Client: The target is a type II secretory pathway protein from Aliiglaciecola: MVKLLSASADSVIHEVYGARALHAAQSSMERNIKEAFPLTQDGSGSCDSLSTFSFASVPGLQNCLSVSSCTLTTGFVDETTQYYHFESTGICTAGKVTASRTVAVDAIVE

The starting nanobody, numbered sequentially along its chain, is: QVQLVETGGGLVQPGGSLRLSCTASGFDFGSSYMTWYRQAPGKQRELVAVIGGRNGLTNYTDSVRGRFTISRDNTKNMVYLQMNSLKPEDTAVYYCNVLATDSWGQGTQVTVSS

All structures and binding changes here are computed, not measured.

In the binder, is L to K at position 99 with A to G at position 100 expected to keep, gain or lose binding?

Consultant: Likely to lose binding, by a wide margin. In CDR3, L99 rests against target V67, T89 and I91, while A100 grazes target S100. The variant has no reliable placement. A charge on that largely nonpolar patch is a plausible cause, though glycine may also loosen the loop.

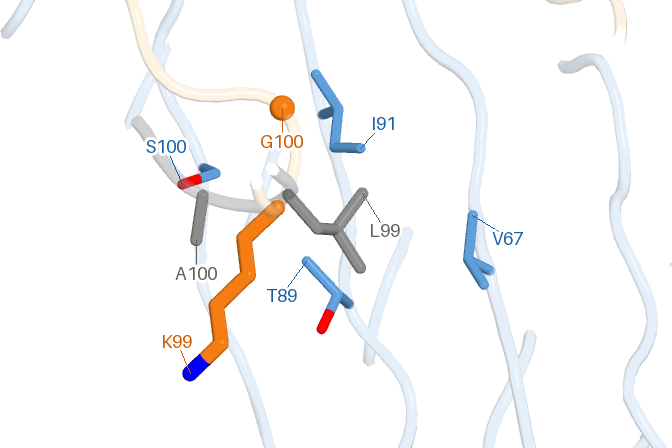
L to K at position 99 and A to G at position 100, overlaid on the parent pose near target V67, T89, I91 and S100, with old side chains gray, new ones orange and target residues blue. Throughout, dashed lines are the polar contacts of just the one model drawn; the text counts only contacts that most of the models share.

Client: Is L to K at position 99 with D to L at position 102 an upgrade?

Consultant: No, a large predicted downgrade, again without a dependable pose. Binder D102 only brushes target K96, V97 and T98. Both variants replace L99, suggesting its packing matters, but neither isolates it.

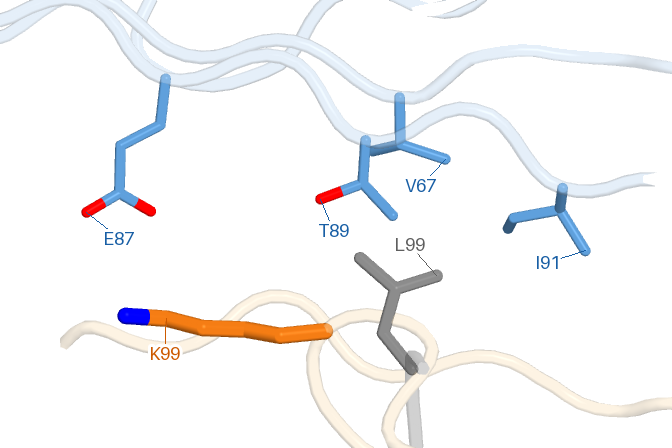
L to K at position 99, with target V67, E87, T89 and I91.

Client: Is L to W at position 57 with T to W at position 58 a gain-of-affinity change?

Consultant: No, it reduces predicted affinity. In CDR2, L57 lies against target D48, S49 and L50, and T58 skims that same L50. Two tryptophans may be too bulky here, but the modelled pose is too uncertain to tell.

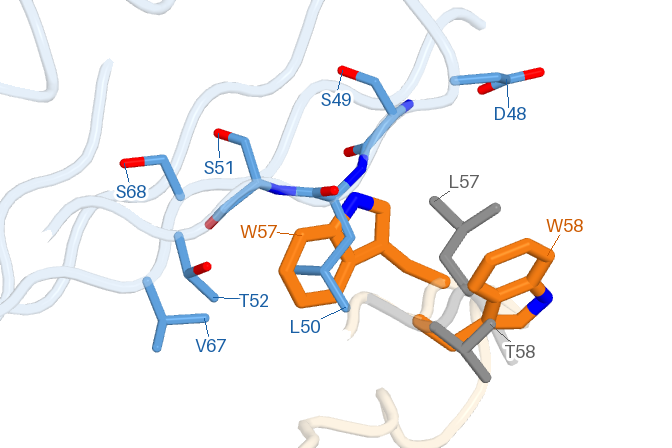
L to W at position 57 and T to W at position 58, overlaid on the parent pose near target D48, S49 and L50.

Client: Classify Y to K at position 33 with T to G at position 101 as affinity-enhancing, affinity-reducing or neutral.

Consultant: Affinity-enhancing in the model, so this becomes the parent sequence. In CDR1, K33 preserves the tyrosine's packing on target L50 and hydrogen bond to target S69, and adds a salt bridge to target E87. Lysine suits the site, with a greasy stem and a charged tip. Binder G101 gives up a faint touch on target S100, and binder L57 slips off target L50. The salt bridge probably helps, though the mutations come together.

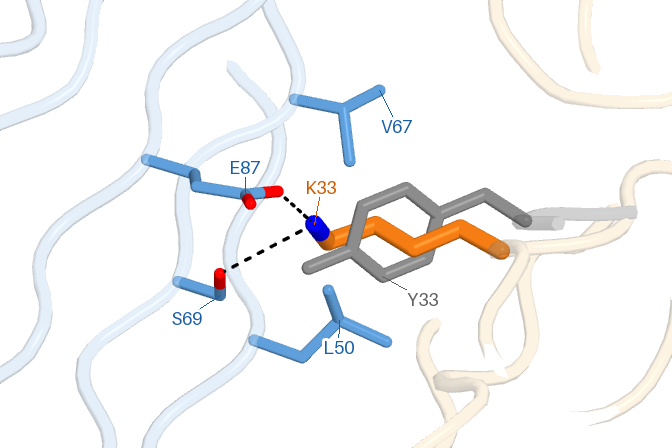
Y to K at position 33, with target L50, V67, S69 and E87.

Client: Should G to S at position 30 with A to D at position 100 keep, gain or lose binding?

Consultant: Likely to gain binding, and both mutations carry forward. Position 30, in CDR1, makes no lasting contact either way. Binder A100 only grazes target T89, I91 and S100, whereas D100 hydrogen-bonds through its backbone to target S100. That may anchor CDR3, but neither mutation is tested alone.

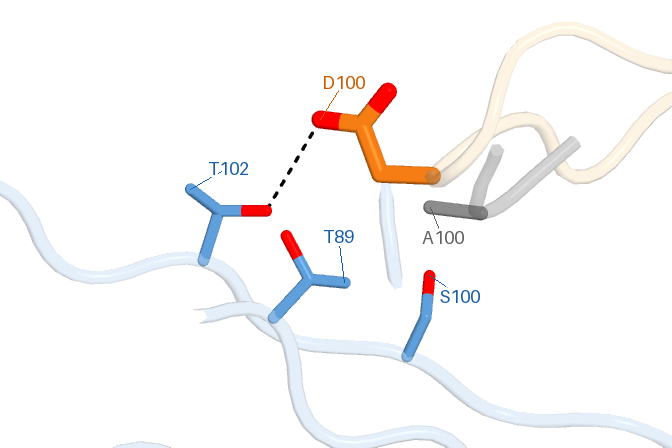
A to D at position 100, with target T89, S100 and T102.

Client: Is D to E at position 102 an upgrade?

Consultant: Yes, a predicted upgrade, and the new parent sequence. Binder D102 has no stable contact. E102 hydrogen-bonds to target H14 and to S100, including its backbone, and packs against H14, T98 and A99. The extra methylene apparently brings the carboxylate within reach. In the framework, Q44 and W104 gain hydrogen bonds to target N63 and T98 respectively, while L47 leaves target L65.

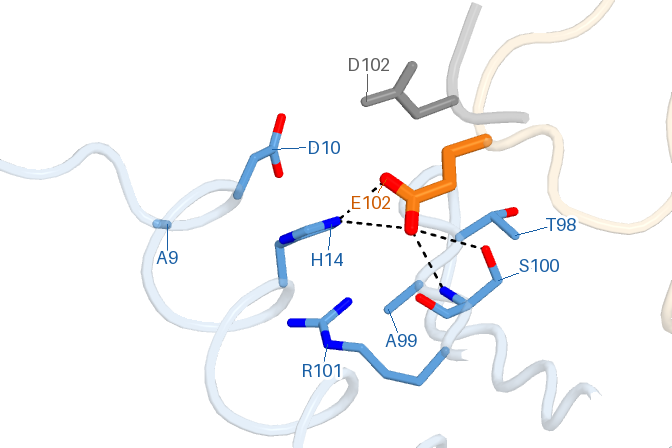
D to E at position 102, with target H14, T98, A99 and S100.

Client: Does D to E at position 100 with E to K at position 102 gain affinity?

Consultant: No, predicted affinity falls sharply. Binder E100 trades the backbone bond to target S100 for a hydrogen bond to target T102. Binder K102 holds none of the glutamate's contacts, perhaps because its amine cannot accept hydrogen bonds. The binder's Q44 and W104 bonds also vanish, as does L57's packing on target L50, although L47 regains target L65.

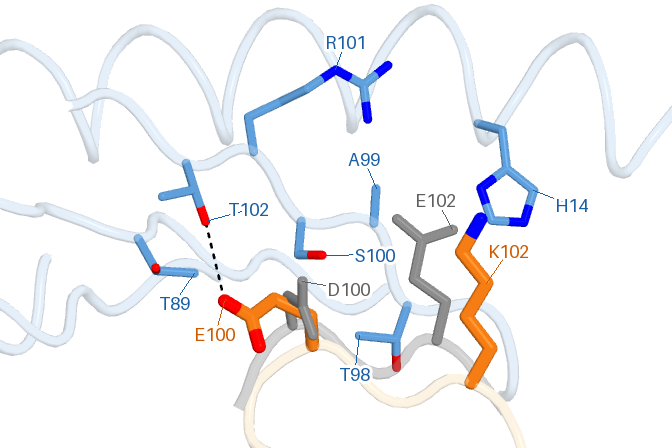
E to K at position 102 and D to E at position 100, with target H14, T98, S100 and T102.

Client: How would you classify V to Q at position 50 with E to Y at position 102?

Consultant: Strongly affinity-reducing in the prediction, with no trustworthy pose. Binder V50, in CDR2, sits against target L50 and V67, a nonpolar surface ill suited to an amide. Tyrosine also removes the carboxylate that bonds to target H14 and S100. Either could be responsible.

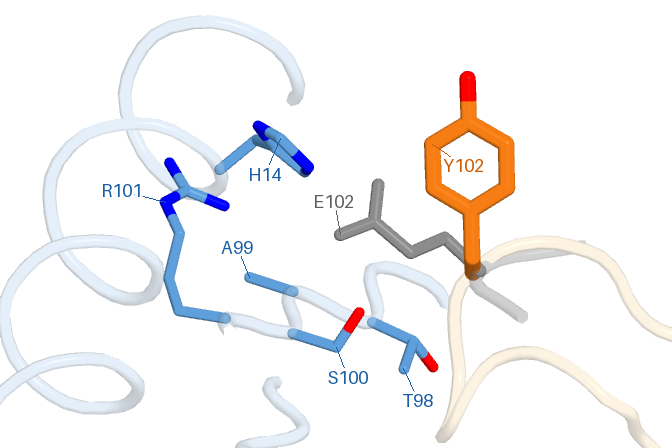
E to Y at position 102, overlaid on the parent pose near target H14, T98, A99 and S100.

Client: Is D to T at position 100 expected to keep, gain or lose binding?

Consultant: Likely to keep it, and the parent sequence stays. Threonine makes the same backbone hydrogen bond to target S100, and binder L47 picks up target L65. The negative charge here seems dispensable.

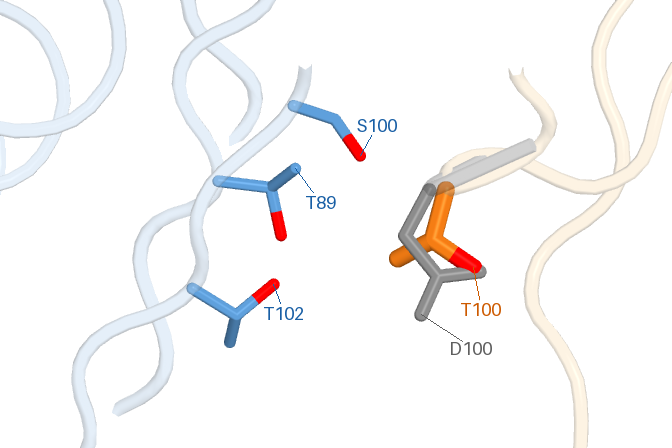
D to T at position 100, with target T89, S100 and T102.

Client: Is L to I at position 57 with N to F at position 59 an upgrade?

Consultant: No, a steep computed downgrade, and the placement becomes uncertain. Binder N59 hydrogen-bonds to the backbone of target L50, which a phenylalanine side chain cannot do. Isoleucine branches earlier than leucine and may fit target D48, S49 and L50 less well. Their effects cannot be separated.

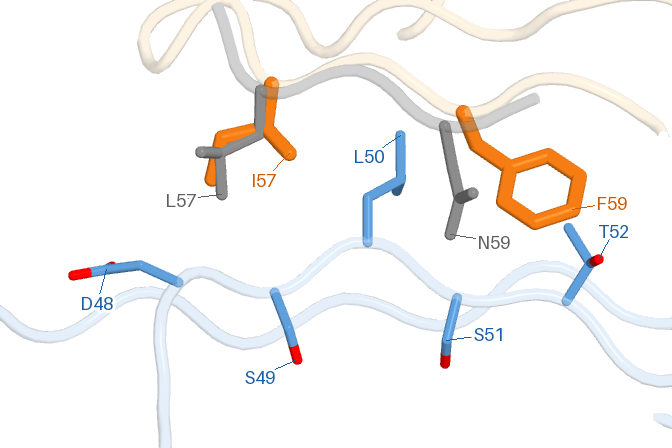
L to I at position 57 and N to F at position 59, with target D48, S49 and L50.

Client: Is L to F at position 57 a gain-of-affinity mutation?

Consultant: No, it greatly reduces predicted affinity. Replacing the leucine against target D48, S49 and L50 is enough to leave no convincing pose. Alongside the tryptophan and isoleucine variants, this suggests that shape matters beyond hydrophobicity.

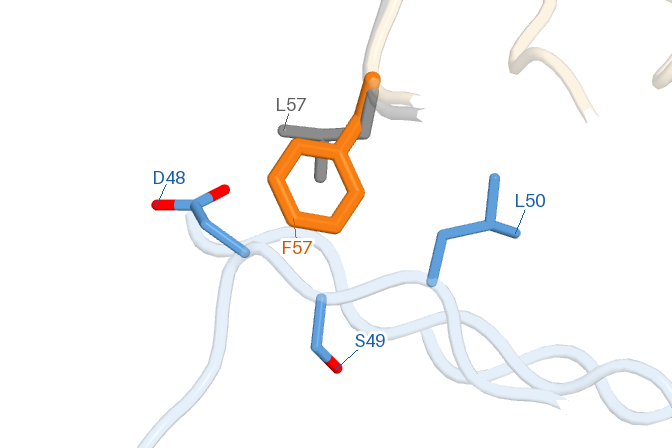
L to F at position 57, overlaid on the parent pose near target D48, S49 and L50.

Client: Which class fits G to N at position 101?

Consultant: Predicted neutral, so the parent sequence keeps glycine. Binder G101 just brushes target T98, and asparagine finds no regular partner. Binder L47 gains target L65 while L99 loses target I91. Position 101 seems to contribute little directly.

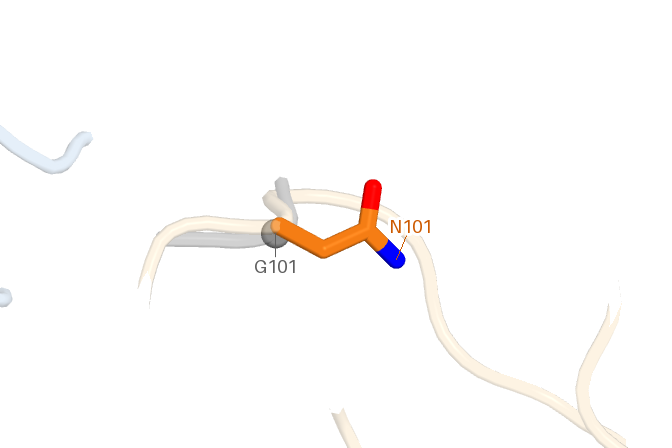
G to N at position 101, with no target residue close enough to draw.

Client: Should T to I at position 58 with E to Y at position 102 keep, gain or lose binding?

Consultant: Likely to lose binding heavily, with no credible pose. Binder T58 hardly meets target L50, whereas E102 is well engaged around target H14 and S100. Both variants with Y102 fare badly, pointing toward the lost glutamate without proving it.

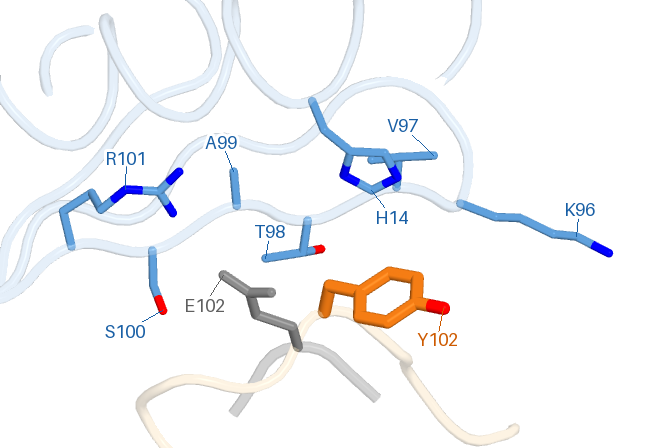
E to Y at position 102, with target H14, T98, A99 and S100.

Client: Is N to D at position 55 an upgrade?

Consultant: No, more of a sidegrade in the model, and it is not carried forward. Either residue at this CDR2 position only skims target T71, so the added charge seems to have little to act on.

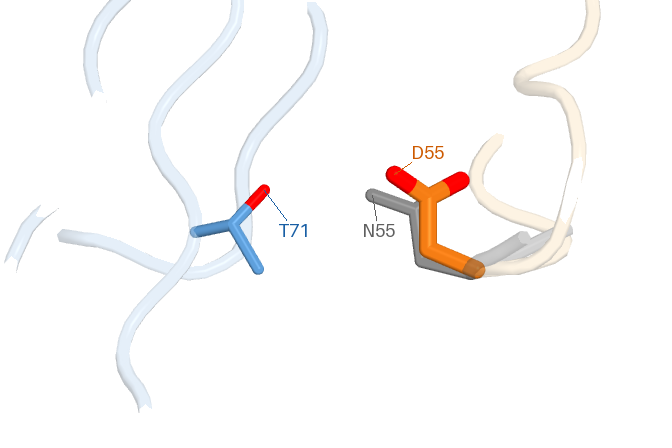
N to D at position 55, with target T71.

Client: Does E to L at position 102 gain affinity?

Consultant: No, computed affinity drops steeply. Leucine cannot make the side-chain bonds to target H14 and S100, and it does not retain the packing either. The binder's Q44 and D100 hydrogen bonds go too, along with L57's contact on target L50. This lone mutation suggests that the glutamate steadies the wider interface.

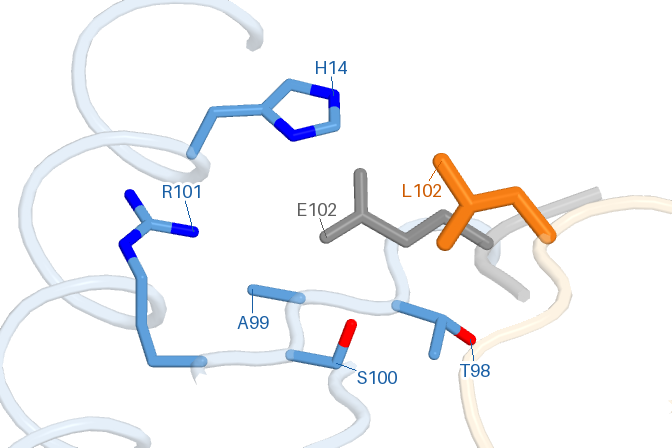
E to L at position 102, with target H14, T98, A99 and S100.

Client: Classify K to F at position 33 with E to D at position 102.

Consultant: Strongly affinity-reducing, as modelled. Binder F33 packs against target L50 and V67 but forfeits the bonds to S69 and E87. Binder D102 merely grazes target T98, again apparently too short. The binder's D100 and W104 bonds disappear, though N59 gains packing on target L50. Both mutations may contribute.

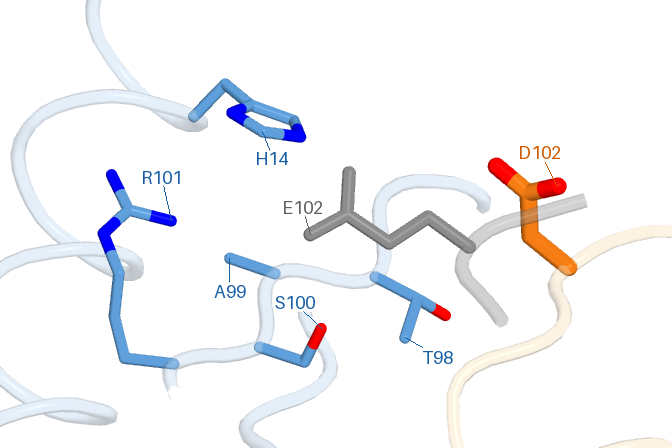
E to D at position 102, with target H14, T98, A99 and S100.

Client: Which design is best overall?

Consultant: The parent sequence carrying S30, K33, D100, G101 and E102. Its predicted binding is far better than the starting design's, with moderate confidence in the interface: QVQLVETGGGLVQPGGSLRLSCTASGFDFSSSKMTWYRQAPGKQRELVAVIGGRNGLTNYTDSVRGRFTISRDNTKNMVYLQMNSLKPEDTAVYYCNVLDGESWGQGTQVTVSS

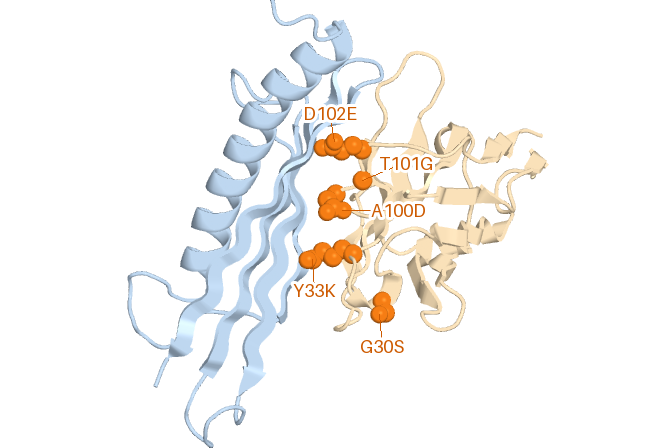
The whole final complex, with the target pale blue, the binder pale orange and side chains that differ from the start as orange spheres.

Client: What does this target want from a binder?

Consultant: The predictions favor nonpolar packing on its strands, supported by well-placed polar bonds. The best-supported choices are binder E102, long enough to reach target H14 and S100, and binder L57, against target D48, S49 and L50.

With less certainty, since these change only in pairs, they favor binder K33 for target S69 and E87, aliphatic V50 and L99 for the surface around target V67, and N59 for the backbone of target L50. Binder position 100 bonds through its backbone and accepts D or T, while positions 55 and 101 tolerate the swaps tried.

The predictions argue against aromatic bulk at binder position 57, polar or charged side chains at 50 and 99, and shortening the glutamate at 102, reversing its charge or making it hydrophobic.